Target, the ribosomal silencing factor RsfS from Verrucomicrobiota: MGPEAEIVMSEDQTEKMLRSCCEALNSKKAEDIKILKMGDMCSIADYFIIATGTSQPHLKALNRSLEASLKDIGAELLGKERYRPSDWAVTDAIDVVIHVFSREAREFYALESLWKDAESLDVSQFLNQEDAVSSEA

Starting antibody Fv: VH: EVQLVQSGAEVKKPGSSVKVSCKASGGTLLLDTVSWVRQAPGQGLEWMGGIVVFTLTTNYAQKFQGRVTITADESTSTAYMELSSLRSEDTAVYYCARDSIILNENTSSWGQGTLVTVSS VL: NFMLTQPHSVSESPGKTVTISCTRSSGSIGRYDVYWYQQRPGSAPTTVIYRNNKRPSGVPDRFSGSIDSSSNSASLTISGLKTEDEADYYCQSKDFRRLLVVFGGGTKLTVL

Predicted complex (target, then binder):
């Protein structure tokens, strides 16, 4: 398997991960989901996904949903995280890193400001299209 | 420029542990990877492990798995490496080195080294 | 899980050019970024090349790095050799995502 085949498989898996994470976050009603394409601005990931939870149980449910969804598609997860002592949970899926914050922690760490030049992707392109209803007359 | 200042030299007995600190001055470690690298007398550089401070992800060289623990304290901008079950072969200079996770900067730098001597 | 092999020593006269090789045992040398470090006796290493071919501020332009996929190796080239270039040189392959780092065994450069 050559380098070009490896690159194609990596991009395909990355899109699967983005879709899986956005679906998991959306299904558990995470707030304000953002996707940042890091490009050549960050050495540790190609994409960040940033979302807000409204309570400690909600953050936990989001984290569990992310981990389950990523494992279902065969993604490798690094480090266990664990969780920082504050309201910031990180899921490291190598090329995609997901950050789930409380509202207060999100404002404090302000990751979007740190990488303000990163391209923001439209979350809707990664959500399930089965909810679209065809209306015919 | 971010400078790394390491804790002082230590003399340890076999079977004990050592914890070496690496403090950033002139900046923070939050946006860095920190590696720990040792060099035994007359030998080359040997990577022990590292931490991505931003994600708290760690990885360790297989040789040190189970004996090394790397942590970081963001509030004091300090990384730590603890090596347990010390033996005479662990006598070495221990370095910390950082690289920024922000790729539009060249921020690679090394600490001054910490000599750890393991003897009875 | 791979190794980086460097020659144990190289020597060359002042004013000449030397190339230090760094050969990866398995997988592509281009997969991860290659760094080069200079270490003089009794001192901490310093970076002379980062991300394959880039020089930090303060490193003379007679230092250059390159990647050769056909031989699966990286090279550090030092032209216009000076006696102060006499040092140990280490290559390093680094994957930031998995935080995996491999060092070469080091090359002692003697300037005669």
């Amino acid at each position: 398997m050559g380098p070009e085949a490896e690159i194609v498989m990596s991009e395909d898996q990355t899109e699967k991960m983005l879709r899986s994470c956005c679906e998991a976050l959306n299904s558990k009603k995470a707030e304000d989901i953002k996707i940042l394409k890091m490009g050549d601005m960050c050495s540790i990931a190609d994409y960040f996904i940033i979302a807000t939870g409204t309570s400690q149980p909600h953050l936990k449910a989001l984290n569990r949903s992310l981990e389950a969804s990523l494992k279902d598609i065969g993604a490798e997860l690094l480090g266990k995280e664990r969780y920082r002592p504050s309201d910031w949970a990180v899921t490291d899926a190598i090329d995609v890193v997901i950050h789930v914050f409380s509202r207060e922690a999100r404002e404090f760490y302000a990751l979007e400001s740190l990488w303000k030049d990163a391209e923001s992707l439209d979350v809707s392109q990664f959500l399930n299209q089965e909810d679209a209803v065809s209306s015919e007359a | 420029e971010v400078q790394l200042v390491q804790s002082g030299a230590e003399v340890k007995k076999p079977g004990s542990s050592v914890k070496v600190s690496c403090k950033a001055s002139g900046g923070t470690l939050l946006l860095d990877t920190v590696s720990w690298v040792r060099q035994a007398p007359g030998q080359g550089l040997e990577w022990m492990g590292g931490i991505v401070v931003f994600t708290l992800t760690t990885n360790y060289a297989q040789k040190f798995q189970g004996r090394v623990t790397i942590t970081a304290d963001e509030s004091t901008s300090t990384a730590y490496m603890e090596l347990s079950s010390l033996r005479s072969e662990d006598t070495a200079v221990y370095y910390c080195a950082r690289d920024s996770i922000i790729l539009n900067e060249n921020t690679s730098s090394w600490g001054q080294g910490t000599l750890v001597t393991v003897s009875s | 899980n791979f190794m980086l092999t460097q020659p144990h020593s190289v020597s060359e006269s002042p004013g000449k050019t030397v190339t230090i090789s760094c050969t990866r045992s398995s997988g592509s040398i281009g997969r991860y970024d290659v760094y080069w470090y200079q270490q003089r006796p009794g001192s901490a290493p310093t970076t002379v090349i980062y991300r394959n071919n880039k020089r930090p501020s303060g490193v003379p332009d007679r230092f250059s790095g390159s990647i050769d996929s056909s031989s699966n190796s990286a090279s550090l080239t030092i032209s216009g050799l000076k006696t102060e270039d006499e040092a140990d040189y280490y290559c390093q392959s680094k994957d930031f995502r998995r935080l995996l780092v491999v060092f070469g065994g080091g090359t002692k450069l003697t300037v005669l």

The site on RsfS comprised a largely nonpolar surface (F48, W88, V90, H99, L111, L114 and W115), the loop from D40 to D46, and further residues including the charged E76, R82, R84, D92 and D95. Binder residues are marked HC (heavy chain) or LC (light chain), and unmarked residues belong to the target. Numbering is sequential along each chain. All structures and changes in binding described here were computed, and none was measured.

The first variant, LC R97L, ranked far lower than the starting design, which remained the template. In CDR-L3, the arginine had formed salt bridges with D46 and D95, hydrogen-bonded to the backbone of S43 and rested against I44, A45 and I94. The leucine variant could not be placed reliably on the target, plausibly because a short hydrocarbon side chain can supply none of those polar interactions.

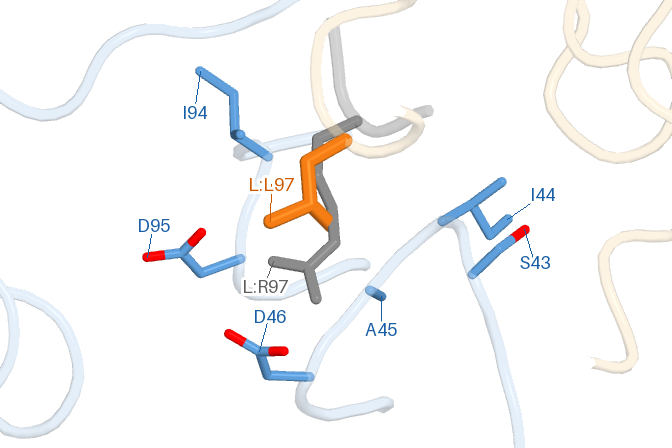
LC R97L beside target S43, D46 and D95, with the old side chain in gray, the new one in orange and target residues in blue. Only one of the repeated predictions is pictured each time, with dashes for its possible hydrogen bonds; some don't hold up in repeat predictions, and the text doesn't count them.

HC T57F, in CDR-H2, was expected to help and was carried into the template. The threonine had touched L78 and hydrogen-bonded to D92, whereas phenylalanine kept only the L78 contact. A broader nonpolar face against that leucine may have been worth more than the lost hydrogen bond.

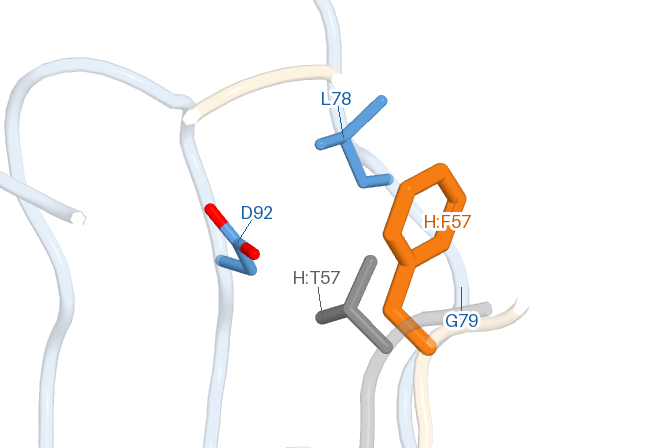
HC T57F with target L78, G79 and D92.

On this new template, HC L56D left the ranking about the same and was not kept. The CDR-H2 leucine had only grazed R82 and Y83, while aspartate lay against R82 and gained a salt bridge and a backbone hydrogen bond with it. The cost of stripping water from the charged groups may have cancelled the benefit of pairing them.

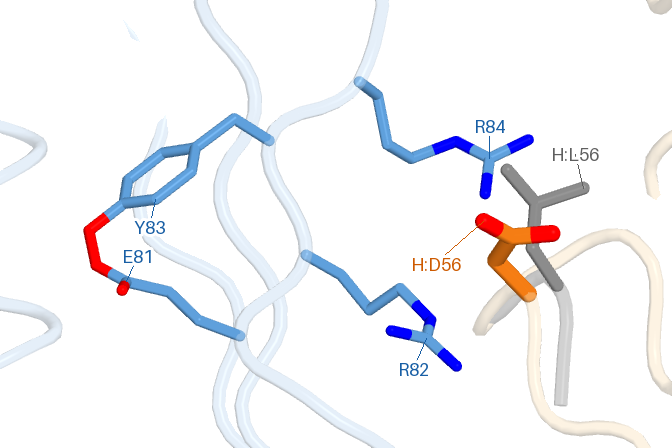
HC L56D alongside the target segment from E81 to R84.

HC L103D, in CDR-H3, also ranked about level with the template, so leucine stayed. Both residues lay along D40, M41, C42 and S43. Aspartate lost the main-chain hydrogen bond with M41, while nearby HC I101 gained a backbone hydrogen bond to S43, which may have compensated.

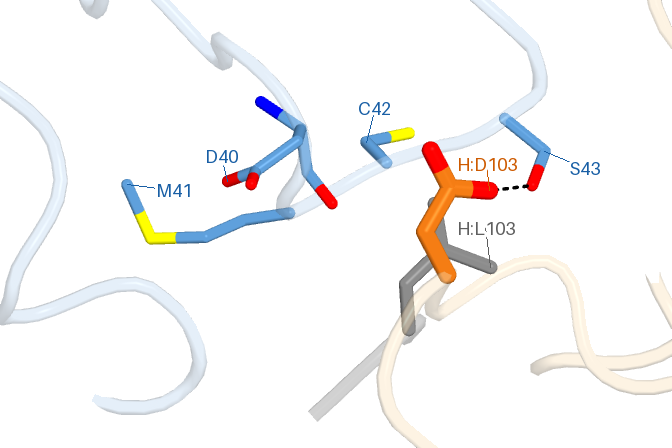
HC L103D next to target D40, M41, C42 and S43.

The CDR-H2 edit HC F54W was expected neither to help nor to hurt, and it was set aside. Phenylalanine had sat among I44, F48, W88, H99 and L111. Tryptophan retained these neighbors, reached L114 and W115 and made a backbone hydrogen bond to R84, while framework residue HC E74 gained a hydrogen bond to Y109. The contacts did not explain why this wider reach brought no advantage.

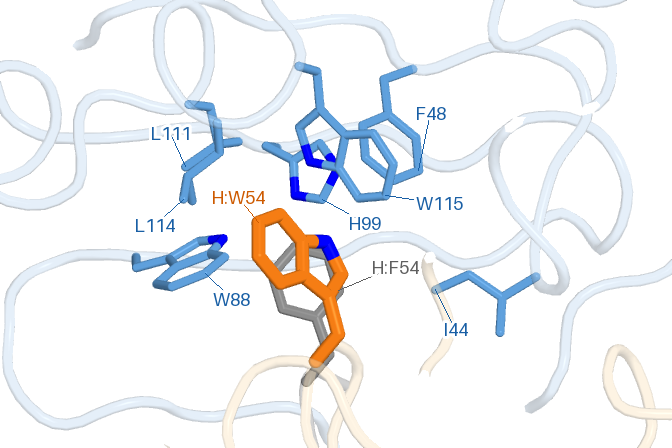
HC F54W among target F48, W88, H99, L111 and W115.

LC R97Y ranked far lower and was dropped. Tyrosine lay against S43, I44, A45 and I94 and hydrogen-bonded to D46, but it lacked the arginine's salt bridges with D46 and D95 and its bond to the S43 backbone. A neutral hydrogen-bond donor was apparently a poor substitute for a positive charge between these aspartates.

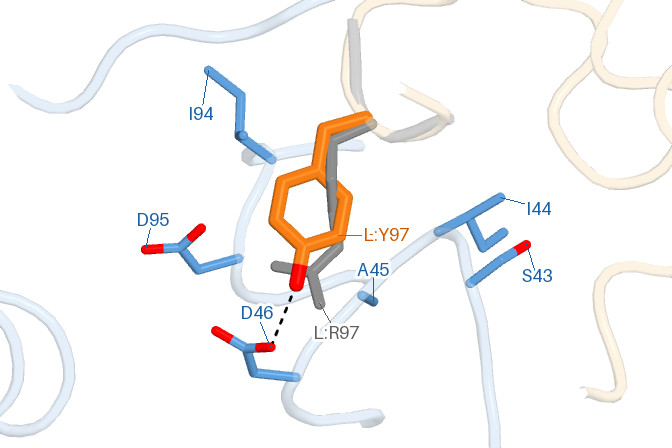
LC R97Y with target S43, I44, D46, I94 and D95.

At the adjacent CDR-L3 position, LC R98N was expected to hurt, and the template kept its arginine. That residue had formed a salt bridge with E76, whereas the shorter, uncharged asparagine merely brushed L78 and I94. Loss of the charge pair was the likely cause.

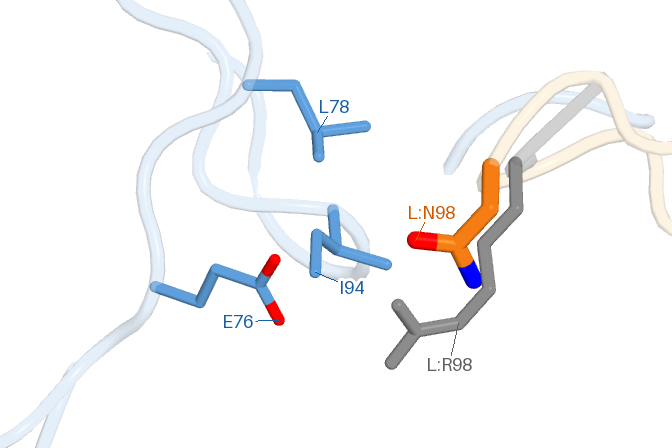
LC R98N near target E76, L78 and I94.

HC T55Q, in CDR-H2, made no appreciable difference to the ranking and was not adopted. Glutamine exchanged the threonine's contact with V90 for contact and a hydrogen bond with D92. Around it, HC L31 shifted from L114 to L111, HC F54 traded F48 for V90, and HC V52 lost touch with I44. These gains and losses appeared to balance.

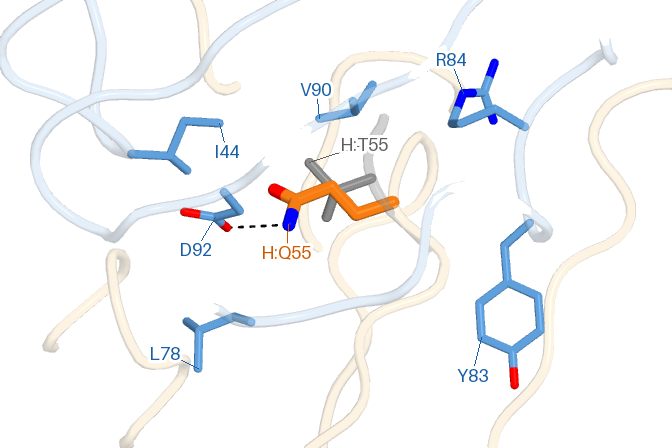
HC T55Q with target I44, V90 and D92.

The variant carrying HC I101F ranked lower, so isoleucine was retained in CDR-H3. Phenylalanine preserved the main-chain hydrogen bond with S43 and the contacts with I44 and W115, and it also reached C42. No lost contact accounted for the result, although the rigid ring may have fitted the space less comfortably than the smaller, branched side chain.

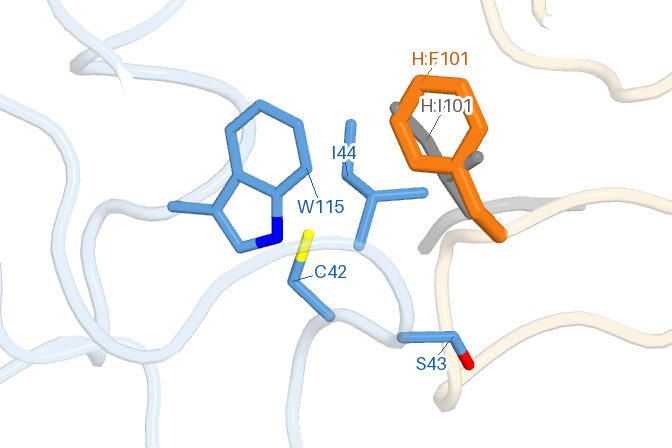
HC I101F among target C42, S43, I44 and W115.

HC I102K, one residue along, ranked higher and became part of the template. Like isoleucine, lysine lay against W115, but it added a hydrogen bond to the backbone of L114. Elsewhere, HC F54 lost its contact with I44. Lysine probably suited this position because its methylene groups could cover the tryptophan ring while its amine reached a backbone carbonyl.

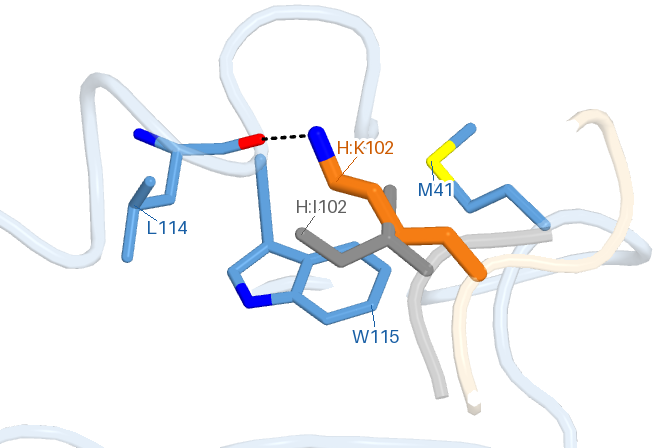
HC I102K beside target M41, L114 and W115.

HC F54L was expected to help, and it joined HC T57F and HC I102K in the template. Leucine kept the contacts with F48, W88 and H99 and the backbone hydrogen bond to R84. It no longer reached L111, while HC L31 in CDR-H1 gained contact with W115. Leucine's shape may have let the neighboring loops settle more favorably, since the greater bulk of tryptophan had brought no gain.

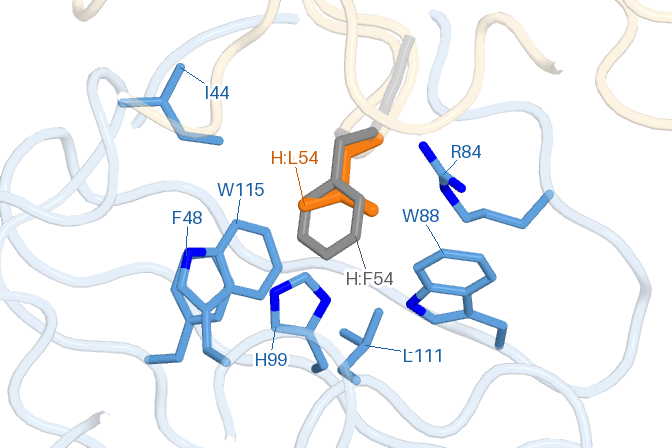
HC F54L among target F48, R84, W88, H99 and L111.

With LC F96Y, the ranking was essentially unchanged, and the template stayed as it was. Either ring at this CDR-L3 position rested on S43, and the added hydroxyl found no hydrogen-bonding partner on the target.

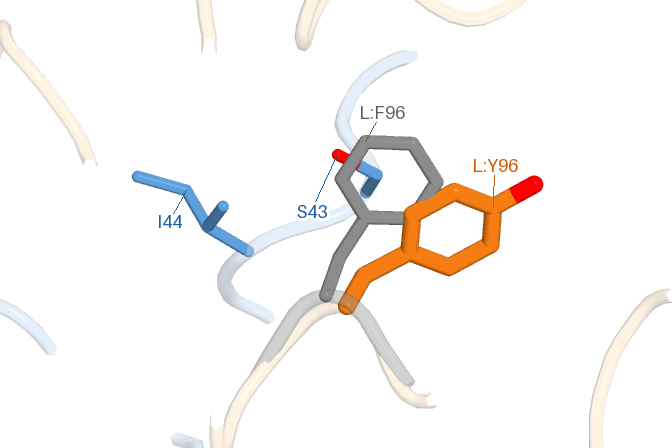
LC F96Y next to target S43 and I44.

HC L54I ranked on a par with the template and was not carried forward. Isoleucine reproduced the leucine's contacts with F48, W88 and H99 and its backbone bond to R84, and it also touched L111 and W115. The pocket seemed to accept either aliphatic isomer, and touching more target residues again gave no predicted benefit.

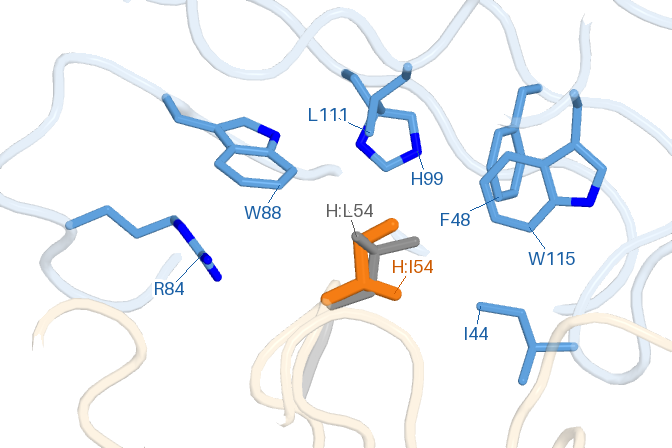
HC L54I among target F48, W88, H99, L111 and W115.

LC R97Y, tried on the updated template, again ranked far lower and was rejected. The arginine had still been bridging D46 and D95 and bonding to the S43 backbone. This time the variant's placement was too uncertain to assign contacts, but the result was consistent with a continuing need for the arginine's charge and reach.

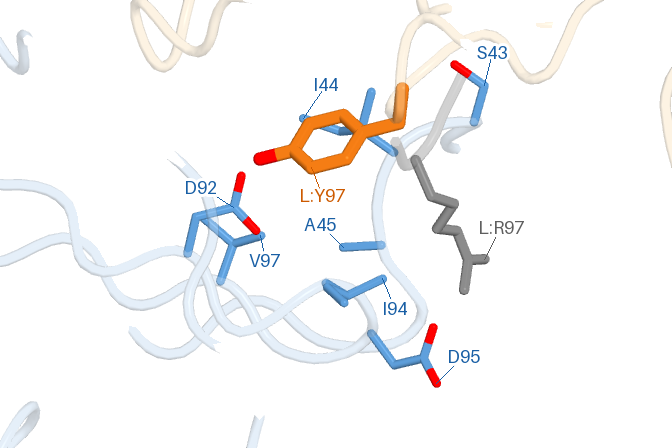
LC R97Y laid onto the earlier design's pose, with target S43, D92, I94 and D95.

HC T55Q was likewise repeated on the updated template, where it was expected to hurt and was not kept. Threonine had contacted V90 and made a backbone hydrogen bond to R82. Glutamine lay against I44, V90 and V97, and HC L30 gained contact with Y109, but the R82 bond was lost and the D92 bond seen in the earlier variant did not form. An unpaired amide among nonpolar residues might explain why a previously neutral edit was costly in this setting.

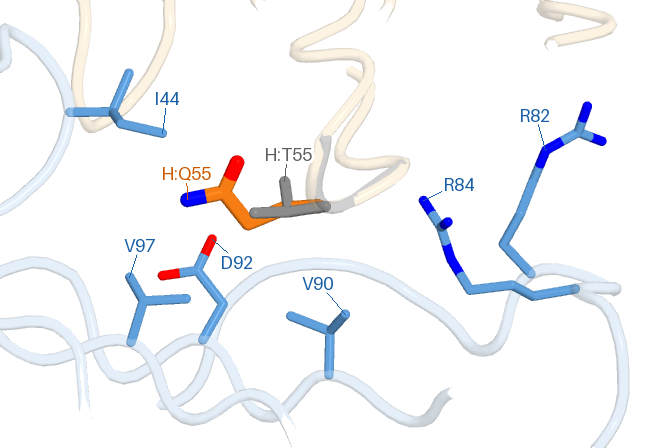
HC T55Q with target I44, R82, V90, D92 and V97.

The best design overall combined HC T57F, HC I102K and HC F54L, and it ranked far higher than the starting design: VH: EVQLVQSGAEVKKPGSSVKVSCKASGGTLLLDTVSWVRQAPGQGLEWMGGIVVLTLFTNYAQKFQGRVTITADESTSTAYMELSSLRSEDTAVYYCARDSIKLNENTSSWGQGTLVTVSS VL: NFMLTQPHSVSESPGKTVTISCTRSSGSIGRYDVYWYQQRPGSAPTTVIYRNNKRPSGVPDRFSGSIDSSSNSASLTISGLKTEDEADYYCQSKDFRRLLVVFGGGTKLTVL

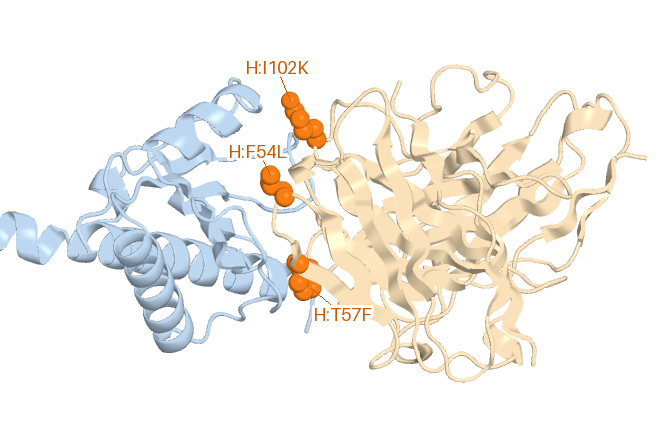
The whole final complex, with the target in pale blue, the binder in pale orange and side chains that differ from the start as orange spheres.

In this confidently predicted interface, CDR-H2, CDR-H3 and CDR-L3 made most of the contacts, supported by HC L30 on W88, HC L31 on L114 and W115, and a salt bridge from HC E74 to R84. The predictions most strongly favored arginine at LC 97, between D46 and D95, and they also favored it at LC 98, opposite E76. In CDR-H2, they preferred a medium-sized aliphatic residue, leucine or isoleucine, at HC 54 against F48, W88 and H99. They also favored the compact threonine at HC 55 over V90 and phenylalanine at HC 57 against L78. In CDR-H3, the preference was for isoleucine at HC 101, between I44 and W115, and for lysine at HC 102, where a long side chain with a polar tip could engage both W115 and the L114 backbone.

The edits tried at HC 56, HC 103 and LC 96 were tolerated without gain. The predictions argued against replacing either CDR-L3 arginine with the neutral residues tested, placing phenylalanine at HC 101, or using glutamine at HC 55 in the final background. Overall, they favored positive charges facing E76, D46 and D95 and well-fitted side chains on the nonpolar surface, while added contacts alone were a poor guide to predicted binding.